Engineer: The target is an Hpt domain-containing protein from the Bacteroidota/Chlorobiota group, possibly a single domain of it: MTGNHVPGSYKYIDLNRFIHMTGNDDELKSIMLKKYIDTVARWGSDLFVAMERADFEAMRRVLHQMKPHLTMIGSEFLEKMITELHQLCHAGASEMAEIRRITTDFRDLVPDMTRELENEYEKTNG
The binder is a minibinder, and its starting sequence is: MSKAEEILEELIEIFEEIKKNKEEMKIIFVYLFAIDDEADEKLEEKVIKLVTRPNYKKFITLIRRLGEEDPDLADEKITEFALKL

This is the structural model for those sequences.
Amino acid sequence: MTGNHVPGSYKYIDLNRFIHMTGNDDELKSIMLKKYIDTVARWGSDLFVAMERADFEAMRRVLHQMKPHLTMIGSEFLEKMITELHQLCHAGASEMAEIRRITTDFRDLVPDMTRELENEYEKTNG
Amino acid sequence: MSKAEEILEELIEIFEEIKKNKEEMKIIFVYLFAIDDEADEKLEEKVIKLVTRPNYKKFITLIRRLGEEDPDLADEKITEFALKL
């Protein structure tokens, strides 16, 4: 019965854990969603700049910082992408082509991820 | 026993005691996840009220001390505790 009436789920975010953490406190949800909207763009930019400089240590620091947040708000797709990128950055220059591909893919998905977060922000404040 | 292990044992004891206070713990975890830059004023007001209670203040303090000793372990445990709530 309910299988054909599934509401649209997000492609890049998964807020089940986040909603559990913030509960029904719309103020806490709004605070954190607004912060994530700004932060995701910063992650994309910081990763890309570090990749252009071949600064794999800086990339690993950004990816490490992202991990707990993606556990809370990221889809399985994003968690896998970031885990793979983190592993590749450990190998470094020998994996540069794949590092560039995934880093570019993440940057390119940021607008869509941001739109998903903004939709939740509007629902929380609407 | 390492310093990080000692801190973690204390953290686990405190978490087991305070985790039943779910609404307060939600505020604490949102604060812990948001601490990488300037915090929201409304969130800070909520936390200030909670840290007048010694167990919440000690929990936050021990998390920060664990982060000084072993940042990866601290991040792992913050996430683990939040998911267990």
């Amino acid at each position: 019965m309910t299988g054909n009436h599934v509401p649209g789920s997000y492609k890049y975010i998964d807020l089940n854990r986040f909603i559990h953490m913030t509960g029904n406190d719309d103020e806490l949800k709004s605070i954190m969603l607004k912060k994530y909207i700004d932060t995701v763009a910063r992650w994309g930019s910081d990763l890309f700049v570090a990749m252009e400089r071949a600064d794999f240590e800086a990339m690993r620091r950004v990816l490490h910082q992202m991990k707990p947040h993606l556990t809370m708000i990221g889809s399985e797709f994003l968690e896998k992408m970031i885990t793979e990128l983190h592993q590749l950055c450990h190998a470094g220059a020998s994996e540069m082509a794949e590092i560039r591909r995934i880093t570019t893919d993440f940057r390119d998905l940021v607008p869509d991820m941001t739109r998903e977060l903004e939709n939740e922000y509007e629902k929380t404040n609407g | 026993m390492s310093k990080a292990e000692e801190i973690l044992e204390e953290l686990i004891e405190i978490f087991e005691e305070i985790k039943k206070n779910k609404e307060e713990m939600k505020i604490i975890f949102v604060y812990l996840f948001a601490i990488d830059d300037e915090a929201d004023e409304k969130l800070e007001e909520k936390v200030i009220k909670l840290v007048t209670r010694p167990n919440y203040k000690k929990f936050i303090t021990l998390i920060r001390r664990l982060g000084e000793e072993d940042p990866d372990l601290a991040d792992e445990k913050i996430t683990e505790f939040a998911l267990k709530l």
Structures and outcomes here are all computed, by scoring modelled interfaces; none of it was measured in an experiment.

Engineer: In round one the parent is the starting design, and three changes go in together: I27R and F33E in helix 2, and D37I in the loop after it. Gain, loss or no change?

Analyst: Loss, by prediction, so the parent stays. In the parent, the binder's F33 packs against the target's M21, P68, H69 and M72, while I27 only grazes L28 and D37 has no lasting contact. The variant isn't placed confidently, so its new contacts can't be read. A likely reason is that F33E puts a charge where a nonpolar ring sat among largely nonpolar neighbors, but the three changes can't be separated.

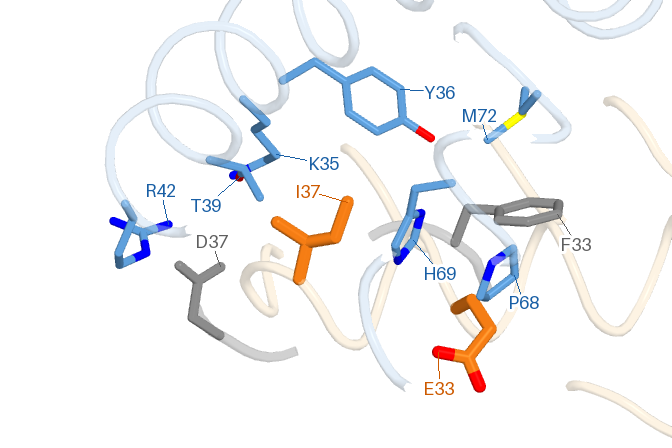
Close-up of F33E and D37I, with the old side chains in gray, the new ones in orange and the target's residues, including K35, R42, P68, H69 and M72, in blue. Each close-up shows one of several predicted models, with close polar atoms joined by dashes; only those that persist from model to model count as bonds in the text.

Engineer: Round two is a single change in helix 2, K26R. Good or bad for binding?

Analyst: Good, and by a large margin in the predictions; R26 joins the parent. K26 packs on the target's M21 and G23. R26 packs on T22 and G23 instead, and the binder's A82, over in helix 5, now touches M21. Arginine keeps the positive charge and adds size, which may help it cover this corner of the target, though the contacts alone don't account for so large a gain.

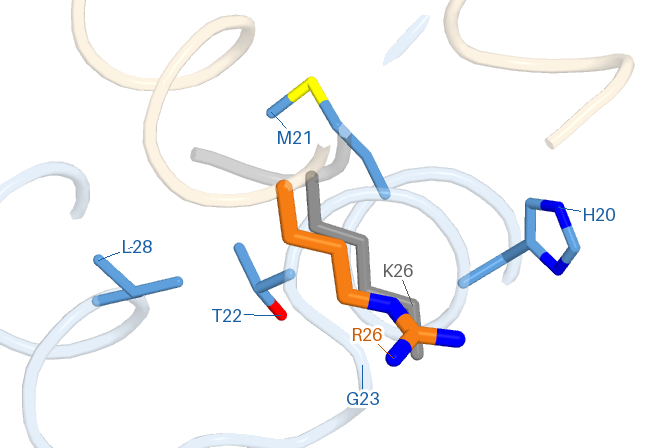
Close-up of K26R beside the target's H20, M21, T22, G23 and L28.

Engineer: Round three moves to the loop between helices 2 and 3, with D40W. Does this variant lose or gain affinity relative to the parent?

Analyst: It is predicted to lose affinity, so D40 stays. In the parent, D40 packs on the target's I31. W40 settles on nothing, and two neighbors let go of the target's K35: I35 loses its packing and E38 its backbone hydrogen bond. D75 gains a hydrogen bond to H64, which evidently doesn't compensate. The likely problem is bulk: a large aromatic side chain seems to find no place here.

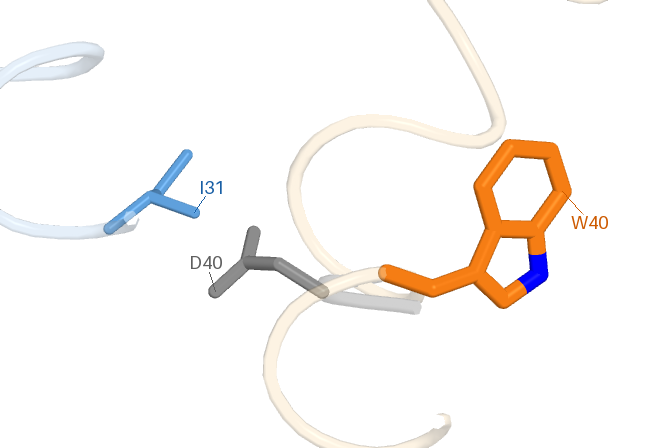
Close-up of D40W near the target's I31.

Engineer: Round four is A34F, back in helix 2. Would you expect it to destabilise the complex?

Analyst: No, the complex is likely stabilised, and F34 is carried forward. A34 makes no steady contact with the target. F34 reaches M32, K35, Y36 and H69. The neighboring I35 gives up its packing on K35, Y36 and T39 in exchange. The inference is that a large nonpolar ring buries surface that alanine is too small to cover.

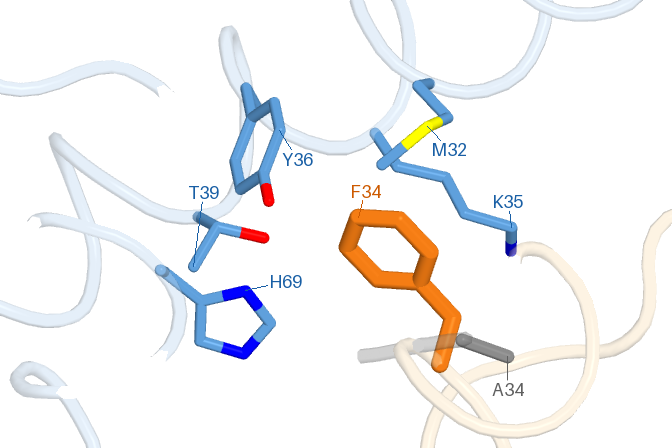
Close-up of A34F among the target's M32, K35, Y36, T39 and H69.

Engineer: Round five combines F33T in helix 2 with A82R and L83E in helix 5. Would you keep this variant or drop it?

Analyst: Drop it; predicted binding suffers badly. In the parent, F33 packs on the target's M21, P68, H69 and M72, A82 on M21, and L83 on R17 and M72. The model can't settle on a pose for the variant, so those contacts have no reliable replacements. All three changes bring polar or charged groups into a mostly nonpolar area, which probably hurts, but the blame can't be divided among them.

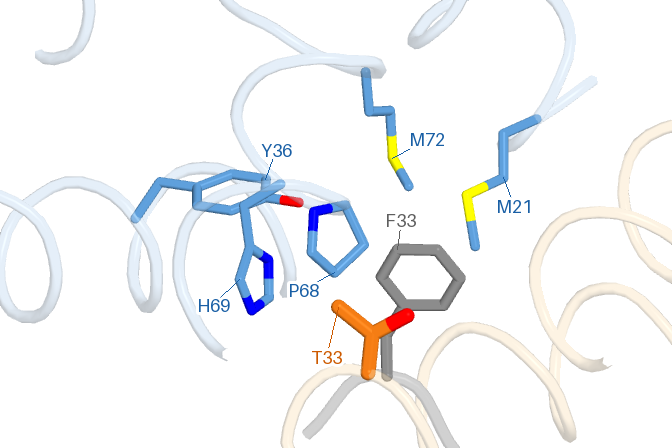
Close-up of F33T with the target's M21, Y36, P68, H69 and M72.

Engineer: Round six is D72N in helix 5. Gain, loss or no change?

Analyst: No real change is predicted, and the parent keeps D72. Aspartate packs on the target's H64 and hydrogen-bonds to it, and asparagine does both as well. The two are nearly the same size, so the negative charge itself seems to matter little at this position.

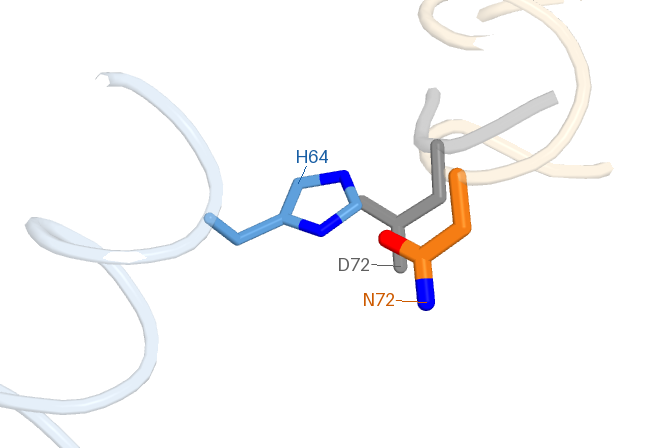
Close-up of D72N at the target's H64.

Engineer: Round seven makes four changes: F29L, V30G and F33M in helix 2, and K42E in helix 3. Good or bad for binding?

Analyst: Good, according to the predictions, and all four enter the parent. M33 keeps P68, H69 and M72, swaps M21 for M32, and adds a hydrogen bond from its backbone to H69. E42 now packs on I31, where K42 only brushed E27. L29 touches M21 as lightly as F29 did. G30 gives up most of V30's packing on L28 and M32, and I27 and D40 each lose a contact too. Methionine is long and nonpolar, which may suit this part of the target, but no single change can claim the gain.

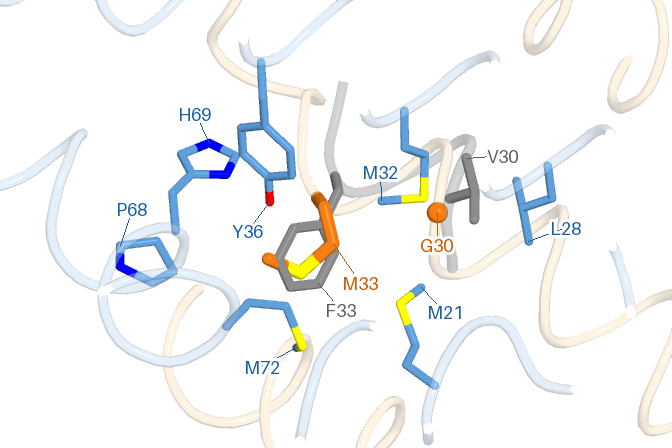
Close-up of F33M and V30G with the target's M21, L28, M32, Y36, P68, H69 and M72.

Engineer: Round eight returns to position 26 with R26Y. Does the variant lose or gain affinity against the parent?

Analyst: It loses a great deal of predicted affinity, so R26 stays. Both side chains pack on the target's M21, T22 and G23, but arginine also hydrogen-bonds to the backbone of M21, and tyrosine doesn't. M33 also loses its packing on M32 and M72, while T79 trades T71 for P68. Since the packing at position 26 survives, the missing positive charge is a plausible reason for the drop.

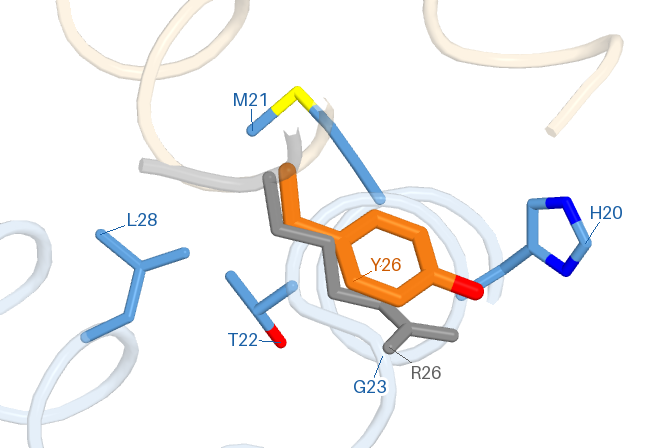
Close-up of R26Y beside the target's H20, M21, T22, G23 and L28.

Engineer: Round nine has D37E in the loop, E42N in helix 3, and A82I and L83A in helix 5. Would you expect these to destabilise the complex?

Analyst: Yes, the complex is likely much less stable, and the parent is unchanged. E37 keeps D37's hydrogen bond to H69, and N42 keeps E42's packing on I31. I82 even adds M72 to A82's contact with M21. A83, however, loses everything L83 had: packing on R17 and M72, and a backbone hydrogen bond to H20. Alanine is probably too short to reach, which makes L83A the leading suspect, though not a proven one.

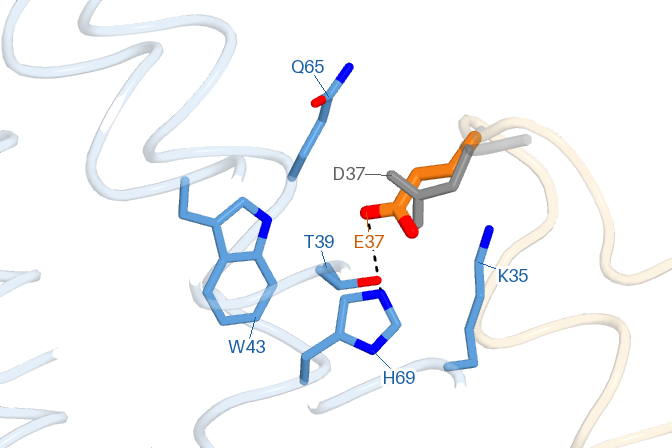
Close-up of D37E with the target's K35, T39, W43, Q65 and H69.

Engineer: Round ten sets three changes together: F34Y in helix 2, L43Y in helix 3 and A82I in helix 5. Would you keep the variant or drop it?

Analyst: Drop it; binding is predicted to be far weaker. The parent has F34 on the target's M32, K35, Y36 and H69, L43 on I31, and A82 on M21. The variant gets no trustworthy pose, so nothing can be said about its own contacts. Both tyrosines bring a hydroxyl group to spots held by purely nonpolar side chains, a possible cause, but the changes weren't tried separately.

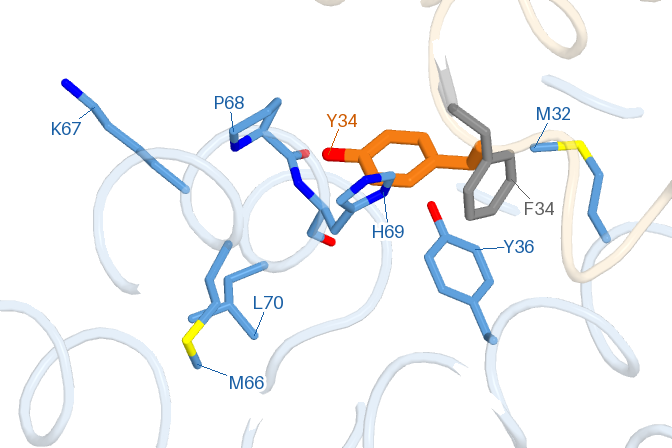
Close-up of F34Y, with the variant laid onto the earlier design's pose, near the target's M32, Y36, P68 and H69.

Engineer: Round eleven is E38R, in the loop. Gain, loss or no change?

Analyst: Loss, by prediction, and E38 remains. The backbone at position 38 holds its hydrogen bond to the target's K35 either way. The new side chain, though, brings a positive charge close to R42, and the likely repulsion is the simplest explanation. Farther off, M33 loses M32, and L83 loses its backbone hydrogen bond to H20.

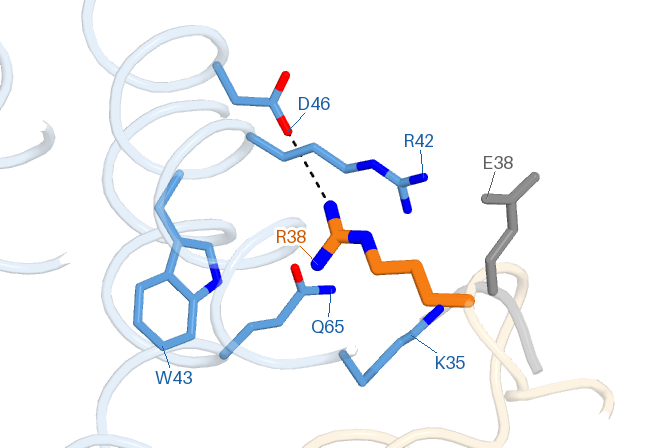
Close-up of E38R near the target's K35, R42, W43, D46 and Q65.

Engineer: Round twelve pairs E42A and K46R in helix 3 with A82Y in helix 5. Good or bad for binding?

Analyst: Bad, the predictions say, so the parent holds. The changed positions look sound: A42 still packs on I31, R46 keeps the salt bridge to E27 and adds one to D25, and Y82 reaches M72 as well as M21. The losses are elsewhere, with M33 dropping M32 and M72, and D75 its hydrogen bond to H64. Perhaps the bulky tyrosine disturbs the fit nearby, but the contacts don't settle it.

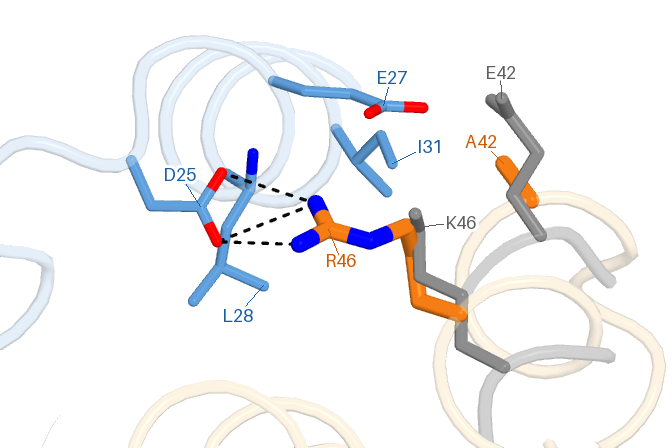
Close-up of K46R and E42A with the target's D25, E27, L28 and I31.

Engineer: Round thirteen brings E38P in the loop, T61E in helix 4 and T79V in helix 5. Does the variant lose or gain affinity relative to the parent?

Analyst: It gains predicted affinity, and all three changes are carried forward. P38 keeps the backbone hydrogen bond to the target's K35. Position 61 has no steady contact before or after. V79 packs on P68 as well as T71, where T79 had only T71. Valine's fully nonpolar side chain may suit P68 better, but the three came together, so the credit is shared.

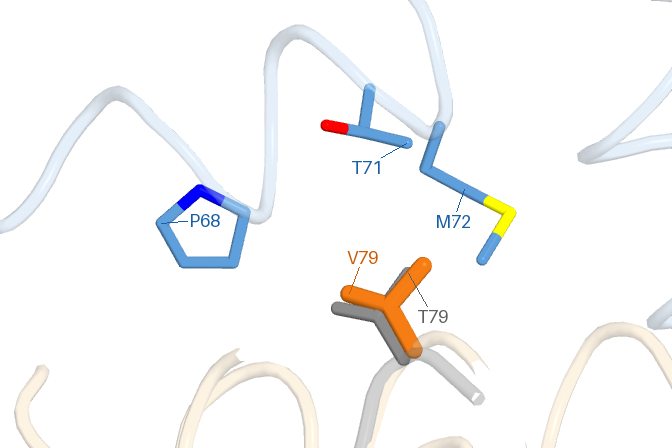
Close-up of T79V beside the target's P68, T71 and M72.

Engineer: Round fourteen is M33L in helix 2. Would you expect it to destabilise the complex?

Analyst: No, stability likely stays the same, and M33 is kept. Leucine retains the backbone hydrogen bond to H69 and the packing on M72, but loses side-chain packing on M32 and H69. R26 gains a hydrogen bond to the backbone of M21, which may offset that. Both residues are nonpolar and similar in size.

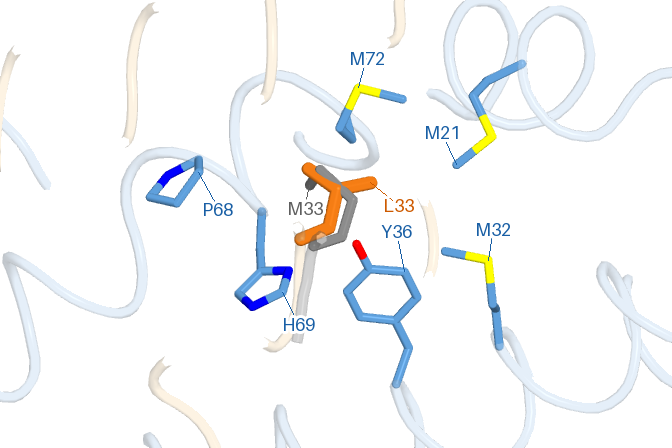
Close-up of M33L with the target's M21, M32, Y36, P68, H69 and M72.

Engineer: Round fifteen is A39P, in the loop. Keep it or drop it?

Analyst: Either way; binding isn't predicted to shift, so the parent keeps A39. Alanine and proline both just graze the target's K35. A82 picks up M21 while K46 loses its packing on E27 and I31. With so little contact at position 39, a small effect is unsurprising.

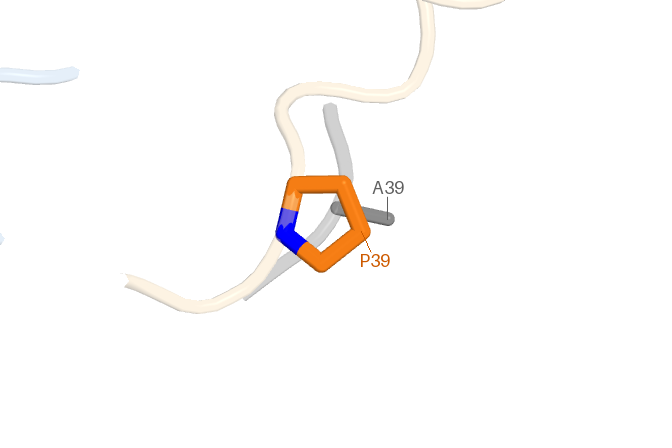
Close-up of A39P, with no target residue near enough to be drawn.

Engineer: Round sixteen is L29M in helix 2. Gain, loss or no change?

Analyst: No change to speak of is predicted, and L29 stays. Both side chains are nonpolar and touch the target's M21 only lightly. R26 gains a hydrogen bond to M21's backbone, without visible benefit overall.

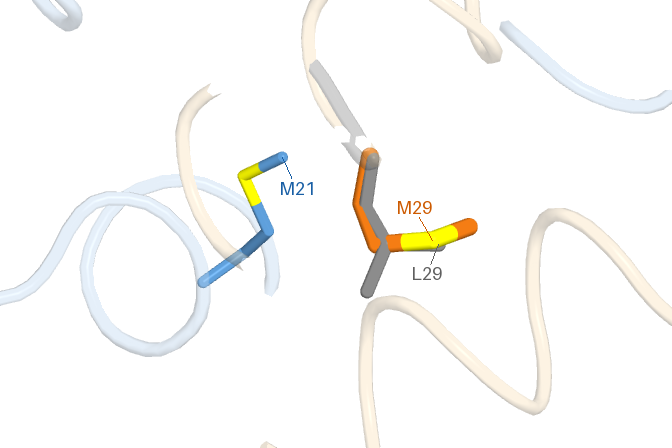
Close-up of L29M near the target's M21.

Engineer: Which design stands as the best?

Analyst: The parent from round thirteen, predicted to bind far better than the starting design. It carries K26R, F29L, V30G, F33M, A34F, E38P, K42E, T61E and T79V: MSKAEEILEELIEIFEEIKKNKEEMRIILGYLMFIDDPADEELEEKVIKLVTRPNYKKFIELIRRLGEEDPDLADEKIVEFALKL

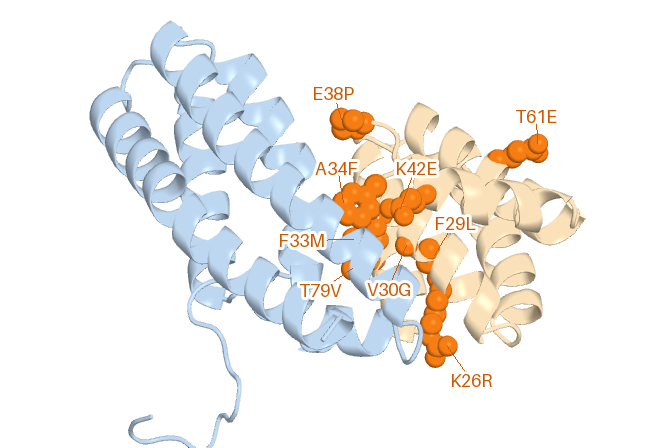
The whole final complex, target in pale blue and binder in pale orange, with the side chains that differ from the start as orange spheres.

Engineer: So what does this target want from a binder?

Analyst: In helix 2, the predictions favor arginine at 26, over both lysine and tyrosine, beside the target's T22 and G23. They favor a nonpolar side chain at 33, where methionine and leucine come out level, and a large nonpolar ring at 34 to cover M32, K35, Y36 and H69.

In the loop, the target's K35 and R42 are positive. D37 forms a salt bridge with R42, and D40 is better than tryptophan. Added positive charge at 38 is best avoided; proline does well there, though it was only tried alongside other changes.

In helix 3, L43 and E42 pack on I31, and K46 pairs its charge with E27. In helix 5, position 72 needs a partner for H64, and either aspartate or asparagine serves. Valine at 79 and leucine at 83 supply nonpolar contact with P68, T71 and M72. Replacing L83 with alanine or glutamate, or enlarging A82, appeared only in losing combinations, so caution is favored there, without proof against any one of them.